Engineer: The target is the pyridoxamine 5'-phosphate oxidase N-terminal domain-containing protein from Bacteria, and the binder is an antibody Fv, numbered sequentially along each chain.
Target sequence: MDEVYKFLKENPVFYVATMDGDQPRVRPFGVVALFEDRLYLQTGNIKNVYKQMMKNPKIELCTMSKDGTSWLRVAAEVVHDGRIEARRRMLEENPVLKKLYAEDDGVGEVLWLKNAEATFYSFTEAPRTVKF
Starting heavy and light chains: VH: DVQLQESGPSLVKPSQTLSLTCSVTGDTIEKFVWSWIRKFPGNRLEYMGYVLNKEDIDYNPSLKSRISITRDTSKNQYYLDLNSVTTEDTATYYCANNGGSYWGQGTLVTVSA VL: DIVLTQSPATLSVTPGNSVSLSCRASQSVSSVLHWYQQKSHESPRLLIKFASTSVSGIPSRFSGSGSGTDFTLSINSVETEDFGMYFCQQRFLFPFTFGGGTKLEIK

In silico complex, binder last:
Amino acid sequence: MDEVYKFLKENPVFYVATMDGDQPRVRPFGVVALFEDRLYLQTGNIKNVYKQMMKNPKIELCTMSKDGTSWLRVAAEVVHDGRIEARRRMLEENPVLKKLYAEDDGVGEVLWLKNAEATFYSFTEAPRTVKF
Amino acid sequence: DVQLQESGPSLVKPSQTLSLTCSVTGDTIEKFVWSWIRKFPGNRLEYMGYVLNKEDIDYNPSLKSRISITRDTSKNQYYLDLNSVTTEDTATYYCANNGGSYWGQGTLVTVSA
Amino acid sequence: DIVLTQSPATLSVTPGNSVSLSCRASQSVSSVLHWYQQKSHESPRLLIKFASTSVSGIPSRFSGSGSGTDFTLSINSVETEDFGMYFCQQRFLFPFTFGGGTKLEIK
């Protein structure tokens, strides 16, 4: 998990795919947090991605390394965490979010990755998989 | 320090459009999600919809395509339009922030011939 | 839509006694359940957010518990000012529905 977290922090724009019925949808995400030995994402409950995640929690995310030689894919199931402590941790780790969100604003939501399978790819080596 | 005030007609005829304004003071409406909620006779509350911006807006399916929520950041106001009203739309209408901590005083709108 | 069922519909209590109000959701709302008080001719007042987090300025006799589908608002040693309507609201998934309410009245 720490290796996945570091890769996402080093390549902070990553793309999250969700299902809208049978239609795949994708959009950029920019933040992650570590809390209680889990990897957290953040979105708003007013966003279509959140509504899609609540109806089908299976997601995949992808990002490319800055030099373009490697990329990461993480397949997982999102789990909603309603607790104020998790919301607060996300804002503390990612202060830029405080421009748009507060821990108790009724909009911001945090979700952690369950049964995650992360695969590291490059052009030169066989893929390597980590599970958490 | 954030205050909300509903304004608009107290009486609307069936088939007309109910139009309400929420005036916000103490902060700019640009950075928060704002909502309309109504309370029917008999104490039933209904969340009508929210607006943040053009892409982040949604309406209760029970209101179908009759509802529109818009905003004017230059006036620091947001609006409710409810088309084709019937007597079943008689209720007290509230504007509120999305977190539920700030509510207007409410305005009773009666739909009657 | 997520349906919230509040029970009982009316609860009569002698001041000084403690009560519990129930809210049950038709599907899990995680812990994203708020409680409001509404007295006659007033706007709703937020009492508890996220099932159990106290709101500043609300008396400590109000507390909330639960997660998933079953939630409880507890009022220890009810005071005369506590009489009125109580609503739960889920904010887990739009539309952010309310329960039908519990009326707390003097016995």
């Amino acid at each position: 998990m720490d290796e996945v977290y570091k890769f996402l922090k080093e390549n902070p724009v990553f793309y999250v795919a969700t299902m809208d019925g049978d239609q795949p949808r994708v959009r950029p995400f920019g933040v992650v947090a570590l809390f209680e030995d889990r990897l957290y994402l953040q979105t708003g409950n007013i966003k279509n991605v959140y509504k899609q995640m609540m109806k089908n929690p299976k997601i995949e995310l992808c990002t490319m390394s800055k030099d373009g030689t490697s990329w990461l894919r993480v397949a997982a199931e999102v789990v909603h965490d309603g607790r104020i402590e998790a919301r607060r941790r996300m804002l503390e780790e990612n202060p830029v979010l405080k421009k748009l969100y507060a821990e108790d604003d009724g909009v911001g939501e945090v979700l952690w990755l369950k049964n995650a399978e992360a695969t590291f790819y490059s052009f030169t080596e066989a893929p390597r998989t980590v599970k958490f | 320090d954030v205050q909300l005030q509903e304004s608009g007609p107290s009486l609307v005829k069936p088939s007309q459009t109910l139009s309400l304004t929420c005036s916000v003071t103490g902060d700019t409406i640009e950075k928060f999600v704002w909502s309309w909620i109504r309370k029917f006779p008999g104490n039933r509350l209904e969340y009508m919809g929210y607006v943040l911006n053009k892409e982040d807006i949604d309406y209760n399916p029970s209101l179908k395509s009759r509802i529109s929520i818009t905003r004017d950041t230059s006036k620091n106001q947001y609006y409710l339009d409810l088309n084709s009203v019937t007597t079943e739309d008689t209720a007290t209408y509230y504007c509120a922030n999305n977190g539920g901590s700030y509510w207007g005083q409410g305005t009773l709108v009666t739909v009657s011939a | 839509d997520i349906v919230l069922t509040q029970s009982p519909a009316t609860l009569s209590v002698t001041p000084g006694n403690s009560v519990s109000l129930s809210c049950r959701a038709s599907q899990s709302v995680s812990s994203v359940l708020h409680w409001y008080q509404q007295k006659s001719h007033e706007s709703p007042r937020l009492l508890i957010k996220f099932a159990s987090t106290s709101v500043s300025g609300i008396p400590s006799r109000f507390s909330g518990s639960g997660s998933g589908t079953d939630f409880t608002l507890s009022i220890n040693s009810v005071e005369t000012e506590d009489f009125g309507m109580y609503f739960c609201q889920q904010r887990f998934l739009f539309p952010f529905t309310f329960g039908g309410g519990t009326k707390l009245e003097i016995k």

Analyst: Nothing here was made or tested in a laboratory; the structures are computed, and every effect on binding is a prediction.

Engineer: Step 1 combines heavy-chain K31N/L52R with light-chain T53E. Is predicted binding to the target diminished in this variant?

Analyst: No; it is predicted to be enhanced, so all three mutations are carried forward. In the start, heavy-chain Leu52, in CDR-H2, lies against the target's Ile46, while heavy-chain Lys31 (CDR-H1) and light-chain Thr53 (CDR-L2) have no steady contact. Afterwards Glu53 rests on the target's Ile84 and forms a salt bridge with its Arg87. Arg52 sits near the target's Lys47, a like charge, and Asn31 only grazes Leu100. The new salt bridge is the likeliest source of the gain, though the three mutations aren't separated.

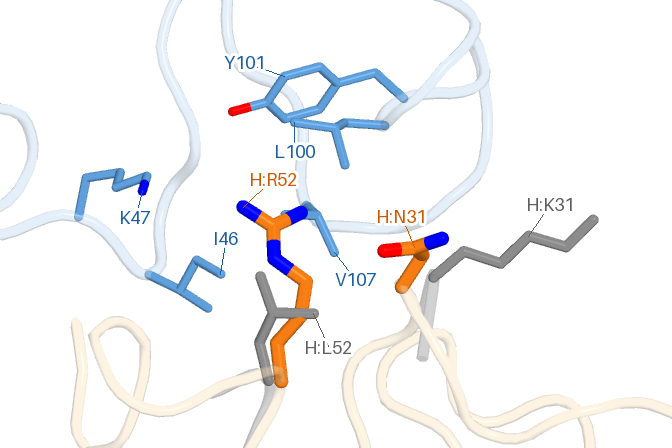
Heavy-chain L52R and K31N near target residues Ile46, Lys47, Leu100, Tyr101 and Val107, with the old side chain gray, the new one orange and the target blue. Dashes in these pictures mark polar contacts in a single prediction; only those that persist from model to model count as bonds in the text.

Engineer: Step 2 is heavy-chain D56E/D58Y/G99A. Good or bad for predicted binding?

Analyst: Bad, and by a wide margin in the predictions, so the current lead stays as it was. Heavy-chain Asp56 and Asp58, both in CDR-H2, make salt bridges with the target's Lys47 and Lys51, and Asp56 also touches Ile46. Gly99, in CDR-H3, has only slight contact with the target's Asp105. The model doesn't settle on a reliable placement for the variant, so there are no new contacts to read. D58Y does give up a negative charge facing a lysine, but nothing here shows which mutation does the harm.

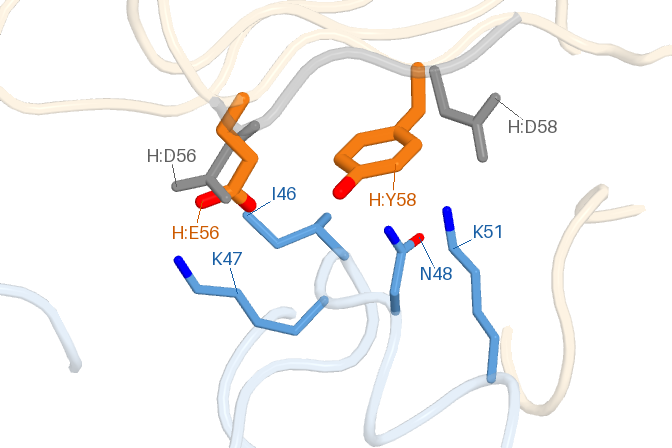
Heavy-chain D56E and D58Y laid onto the earlier design's pose, near target residues Ile46, Lys47, Asn48 and Lys51.

Engineer: Step 3 keeps heavy-chain D58Y/G99A, leaves Asp56 alone and adds light-chain F94P. If you tried that in the binder, what outcome for binding would you anticipate?

Analyst: An improvement, and a large one by prediction; this becomes the current lead. Tyr58 loses the salt bridge with the target's Lys51 but now lies against Ile46. Ala99 rests on Asp104. In CDR-L3, Phe94 had little contact beyond a brush with Lys51, whereas Pro94 sits against Ile46. Heavy-chain Arg52 also turns to Leu100, touching it and hydrogen-bonding to its backbone. A plausible reading is that nonpolar contact around Ile46 outweighs the lost charge pair. Compared with step 2, either F94P or the retained Asp56 could make the difference.

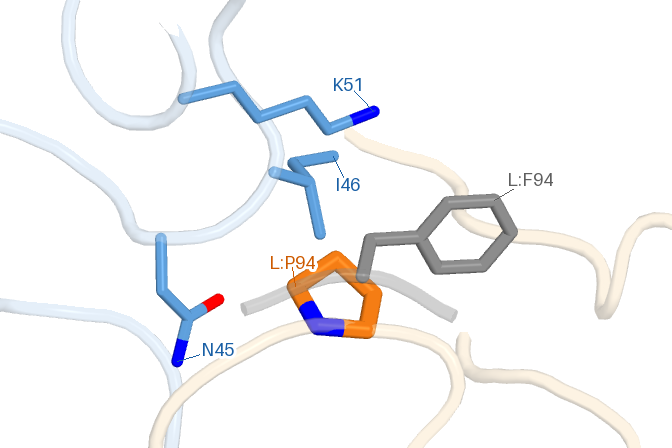
Light-chain F94P near target residues Asn45, Ile46 and Lys51.

Engineer: Step 4 is heavy-chain Y50T with light-chain F50W/F92M. Does this variant lose predicted affinity for the target?

Analyst: Yes, much of it is predicted to be lost, and the current lead stands. Heavy-chain Tyr50, in CDR-H2, covers the target's Ile46 and Val107; Thr50 scarcely reaches Ile46. Light-chain Phe50, in CDR-L2, touches Ile84, Arg87 and Asp104, and Trp50 misses Asp104. In CDR-L3, Met92 keeps the backbone hydrogen bond to the target's Tyr50 and the contact with His80, but not the one with Met54. The smaller, more polar threonine probably costs nonpolar contact, but the three mutations share the blame.

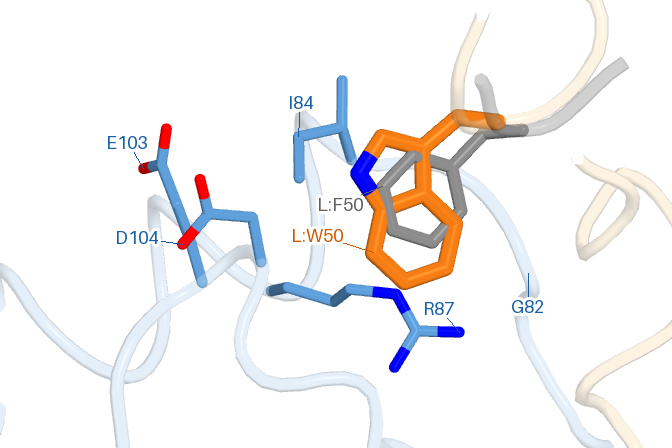
Light-chain F50W near target residues Gly82, Ile84, Arg87, Glu103 and Asp104.

Engineer: Step 5 is light-chain S30R/S31E/L93D. Does it reduce predicted binding to the target?

Analyst: Yes, it is predicted to reduce it severely, so none of the three is kept. Ser30, in CDR-L1, hydrogen-bonds to the target's His80, lies against it, and also bonds to the backbone of Gly82. Its neighbor Ser31 has light contact with Gly82 and Arg83. Leu93, in CDR-L3, sits on the target's Tyr50 and Met54. No dependable pose emerges for the variant. Aspartate is a poor replacement for leucine on a largely nonpolar patch, which may be part of the problem, but arginine and glutamate arrive at the same time.

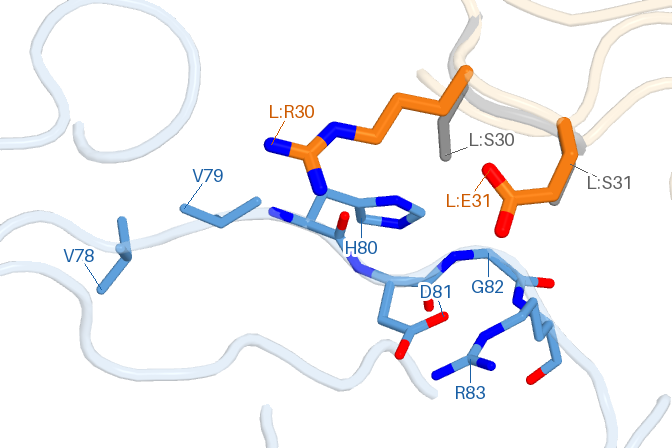
Light-chain S30R and S31E laid onto the earlier design's pose, near target residues Val78, Val79, His80, Asp81, Gly82 and Arg83.

Engineer: Step 6 is light-chain S30N/P94L. Is predicted binding diminished in this variant?

Analyst: Yes, greatly diminished by prediction; the current lead is unchanged. Ser30 has the same bonds to His80 and Gly82 as before, and Pro94 lies against the target's Ile46. The variant's placement is too uncertain to say what Asn30 or Leu94 would touch. Asparagine is polar like serine but larger, so lack of room beside His80 is one possible cause. Losing the proline is another, and this pairing can't tell them apart.

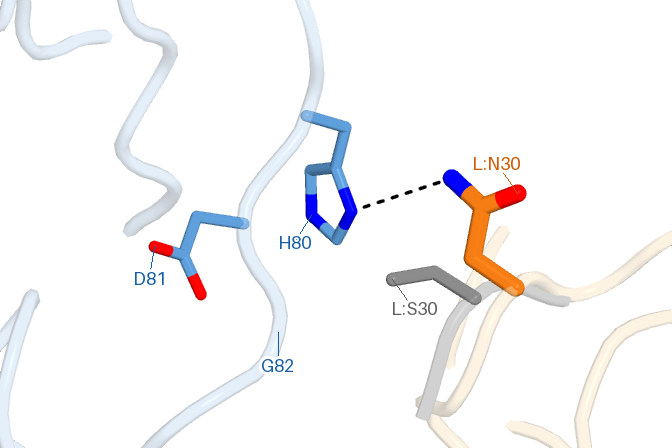
Light-chain S30N near target residues His80, Asp81 and Gly82.

Engineer: Step 7 is heavy-chain Y50L/Y58F. Good or bad for predicted binding?

Analyst: Neither; predicted binding is about the same, so the current lead is kept. Leu50 still covers the target's Ile46 but loses Val107, and Phe58 holds the same contact with Ile46 that Tyr58 had. Around them, Ala99 leaves Asp104, while Arg52 touches Tyr101 and heavy-chain Asn98 bonds to the backbone of Gly106. Both replacements are still sizable and nonpolar, which probably suits Ile46 well enough. The tyrosine hydroxyls don't appear essential.

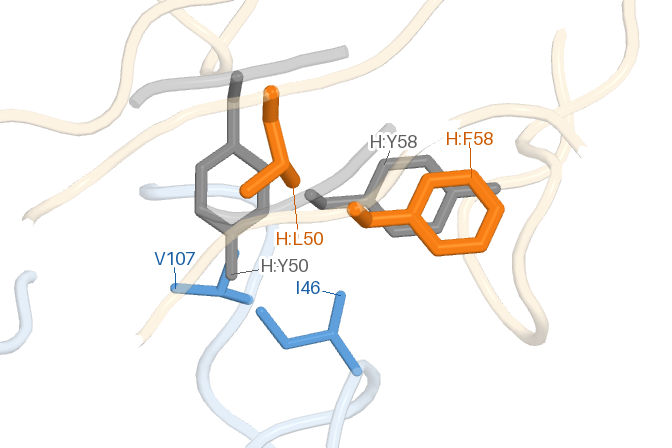
Heavy-chain Y50L and Y58F near target residues Ile46 and Val107.

Engineer: Step 8 is heavy-chain I29P/R52L with light-chain F92P. What outcome for binding would you anticipate?

Analyst: A steep decline, going by the predictions, and the current lead stays. Heavy-chain residue 29, in CDR-H1, has no steady contact either way. Leu52 still touches Leu100 but loses Arg52's hydrogen bond to its backbone. Pro92 keeps the backbone hydrogen bond to the target's Tyr50 but gives up Met54 and His80, and light-chain Ser30 loses His80 too. Heavy-chain Asn31 picks up contacts with Lys98, Leu100 and Tyr101, evidently not enough to compensate. Losing the large aromatic ring of Phe92 is a likely contributor, though not an isolated one.

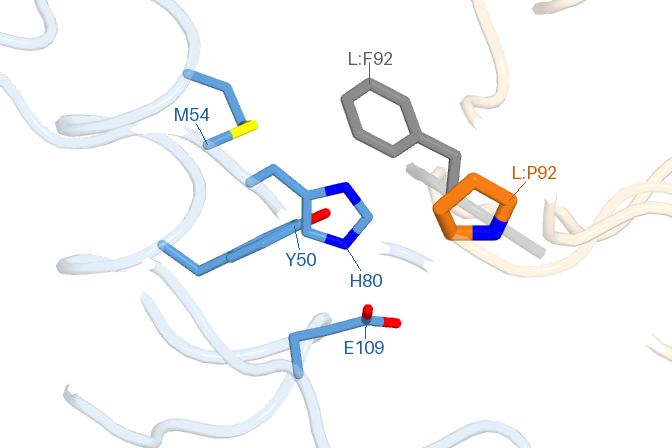
Light-chain F92P near target residues Tyr50, Met54, His80 and Glu109.

Engineer: Step 9 is light-chain S31D/R91G/F92V. Does the variant lose predicted affinity?

Analyst: Yes, a great deal by prediction, so the current lead holds. Ser31 and Arg91 both have only light contact with the target: Ser31 with Gly82 and Arg83, Arg91 with Asn45, Gly106 and Glu109. Phe92 does far more, lying on Met54 and His80 while its backbone bonds to Tyr50. The variant has no trustworthy pose. Valine is much smaller than phenylalanine and would probably fill that spot poorly, but the other two mutations can't be cleared.

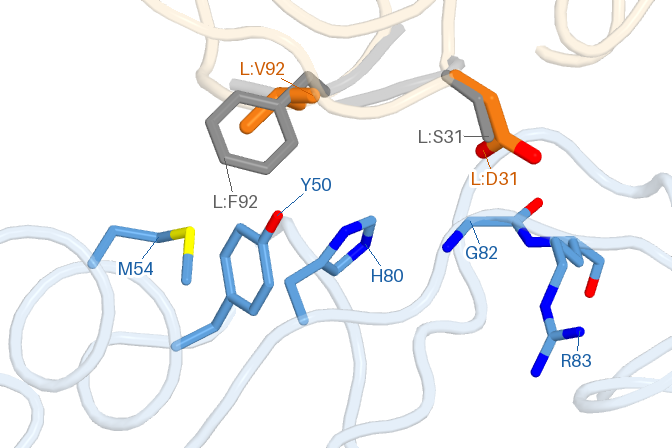
Light-chain F92V and S31D near target residues Tyr50, Met54, His80, Gly82 and Arg83.

Engineer: Step 10 is heavy-chain I57V with light-chain S30R. Does it reduce predicted binding?

Analyst: Yes, heavily, according to the predictions, and neither mutation is carried forward. Heavy-chain Ile57, in CDR-H2, only grazes the target's Ile46, and valine is a close relative. Ser30 is the residue with real contacts here, to His80 and Gly82. Although the variant's pose is unclear, suspicion falls on S30R, because arginine is far bulkier than serine. That remains an inference, since the two mutations come together.

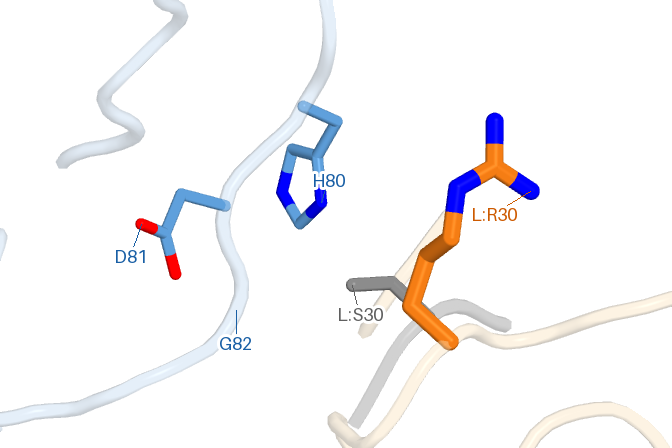
Light-chain S30R near target residues His80, Asp81 and Gly82.

Engineer: Step 11 is light-chain K49N/F50E/F96H. Is predicted binding diminished?

Analyst: Yes, strongly diminished by prediction; the current lead remains. Lys49, a framework residue, forms a salt bridge with the target's Asp104. Phe50 touches Ile84, Arg87 and Asp104, and Phe96, in CDR-L3, lies against Asn45. The model gives no firm position for the replacements. K49N removes a positive charge and F50E adds a negative one close to Asp104, so poorer charge matching is a reasonable suspect. F96H may also matter.

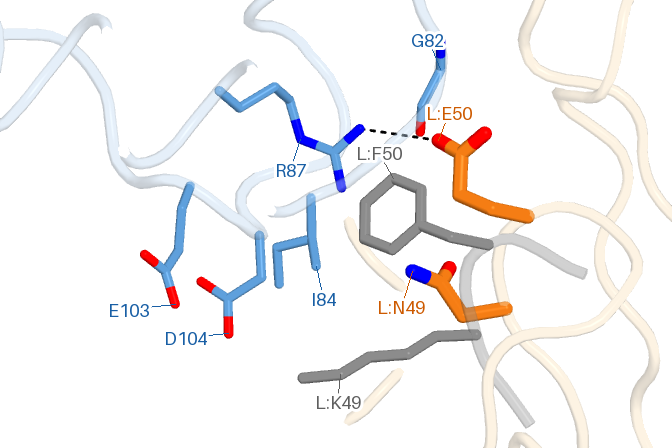
Light-chain F50E and K49N near target residues Gly82, Ile84, Arg87, Glu103 and Asp104.

Engineer: Step 12 is heavy-chain R52K/N53Q with light-chain F92L. Good or bad for predicted binding?

Analyst: Bad, with a large predicted loss, so the current lead is retained. Lys52 keeps the hydrogen bond to the backbone of Leu100 but no longer lies against that residue. Gln53, replacing an asparagine without steady contact, just reaches Lys99 and Leu100. Leu92 keeps the backbone bond to Tyr50 and the contact with His80, but loses Met54. Leucine is nonpolar but lacks the aromatic ring, which may be why it falls short. The surviving contacts don't fully explain so large a drop.

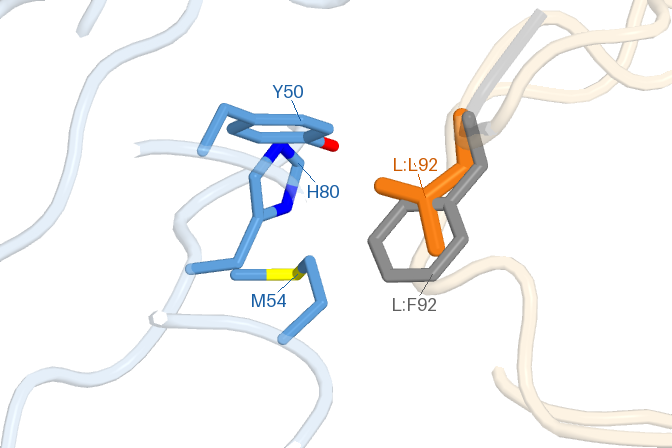
Light-chain F92L near target residues Tyr50, Met54 and His80.

Engineer: Step 13 is heavy-chain F32K/D56E. What outcome for binding would you anticipate?

Analyst: An improvement, by prediction, and both mutations join the current lead. The contacts don't explain it. Heavy-chain residue 32, in CDR-H1, has no steady contact as phenylalanine or as lysine, and residue 56 grazes the target's Ile46 and Val107 as aspartate and as glutamate alike. D56E preserves the negative charge, so it is at least a conservative change. It also formed part of the failed trio in step 2, so its effect may depend on its surroundings.

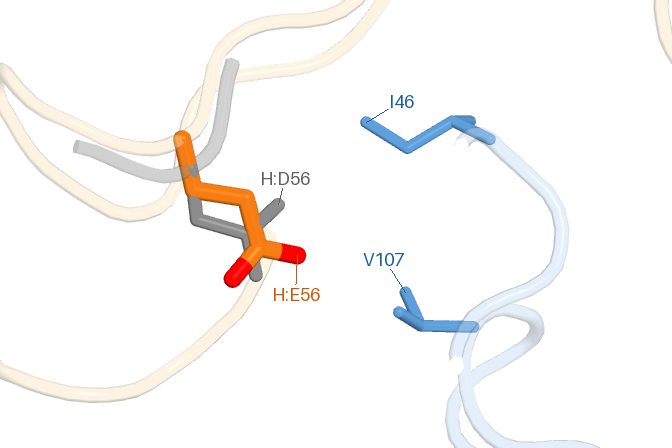
Heavy-chain D56E near target residues Ile46 and Val107.

Engineer: Step 14 is light-chain S31G/F50Y. Does the variant lose predicted affinity?

Analyst: No, affinity is predicted to be roughly preserved, and the current lead stays in place. Tyr50 touches the same three target residues as Phe50: Ile84, Arg87 and Asp104. Gly31 has no side chain to make Ser31's hydrogen bond to the backbone of Gly82, and Ser30 loses its bond to Gly82 as well. Tyrosine resembles phenylalanine in size and aromaticity, which probably explains the kept contacts. Either the Gly82 bonds matter little, or Tyr50 makes up for them.

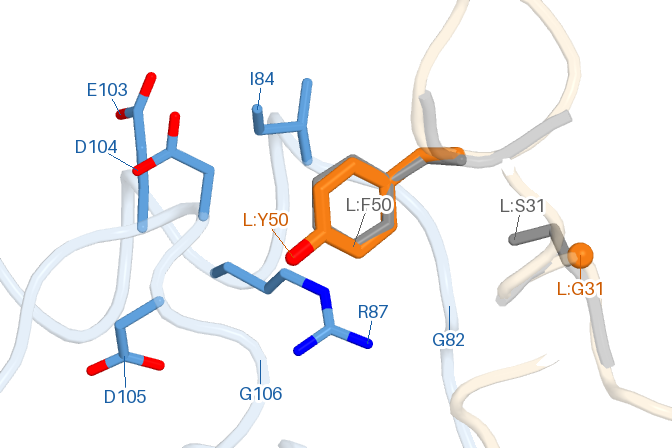
Light-chain F50Y and S31G near target residues Gly82, Ile84, Arg87, Glu103, Asp104, Asp105 and Gly106.

Engineer: Step 15 is heavy-chain R52F/N98L with light-chain S30Y. Does it reduce predicted binding?

Analyst: Yes, drastically in the predictions, and the current lead is untouched. Arg52 bonds to the backbone of Leu100 and lies against it. Asn98, in CDR-H3, hydrogen-bonds to the backbone of Asp105, and Ser30 holds His80 and Gly82. No reliable pose is found for the variant. Phenylalanine and leucine can't supply the side-chain hydrogen bonds of Arg52 and Asn98, a plausible cause, while the bulk of Tyr30 is another.

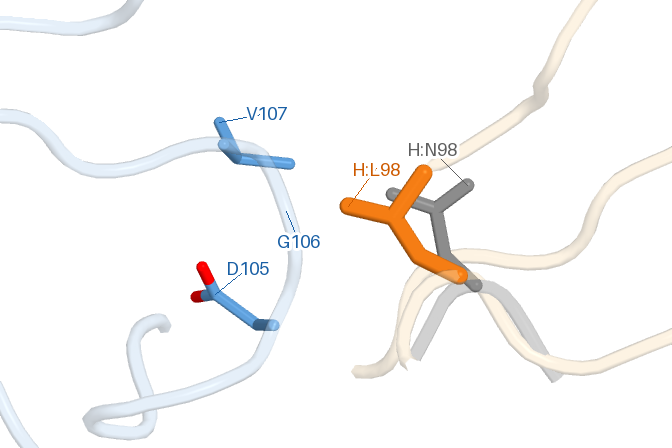
Heavy-chain N98L laid onto the earlier design's pose, near target residues Asp105, Gly106 and Val107.

Engineer: Which design is best overall?

Analyst: The one from step 13, predicted to bind far better than the start. It carries heavy-chain K31N/F32K/L52R/D56E/D58Y/G99A and light-chain T53E/F94P.
Best heavy and light chains: VH: DVQLQESGPSLVKPSQTLSLTCSVTGDTIENKVWSWIRKFPGNRLEYMGYVRNKEEIYYNPSLKSRISITRDTSKNQYYLDLNSVTTEDTATYYCANNAGSYWGQGTLVTVSA VL: DIVLTQSPATLSVTPGNSVSLSCRASQSVSSVLHWYQQKSHESPRLLIKFASESVSGIPSRFSGSGSGTDFTLSINSVETEDFGMYFCQQRFLPPFTFGGGTKLEIK

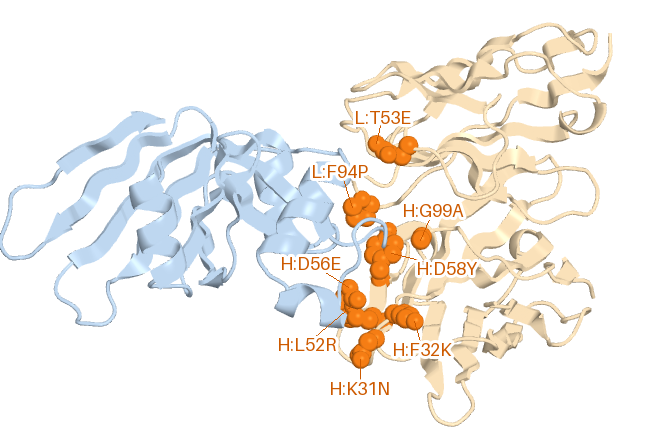
The whole final complex, with the target pale blue, the binder pale orange and the side chains that differ from the start as orange spheres.

Engineer: What does this target want from a binder?

Analyst: The predictions favor nonpolar side chains around the target's Ile46: tyrosine or leucine at heavy-chain 50, tyrosine or phenylalanine at heavy-chain 58, and proline at light-chain 94. They also favor phenylalanine at light-chain 92, over Met54 and His80; methionine, proline, valine and leucine all appear in much weaker variants, though always with other mutations.

Light-chain 30 is best left as serine. Arginine, asparagine and tyrosine all coincide with large predicted losses, so avoid bulk there, with the same caution about partners. Light-chain 50 suits phenylalanine or tyrosine, while tryptophan and glutamate appear only in failures. Light-chain 93 looks better nonpolar than acidic.

Among polar positions, the predictions favor arginine at heavy-chain 52, by Leu100, asparagine at heavy-chain 98, by Asp105, and lysine at light-chain 49, facing Asp104. Glutamate at light-chain 53 arrived with a gain, but in the final model it sits near the target's Glu85, a like charge, so its value is less certain. Light-chain 31 tolerates glycine alongside F50Y, while both acidic replacements fell in failed groups.

Engineer: And the main thing to avoid?

Analyst: Putting bulk beside His80, shrinking the aromatic at light-chain 92, or adding negative charge near Asp104. Most mutations were tried in groups, so these are leanings to test one at a time.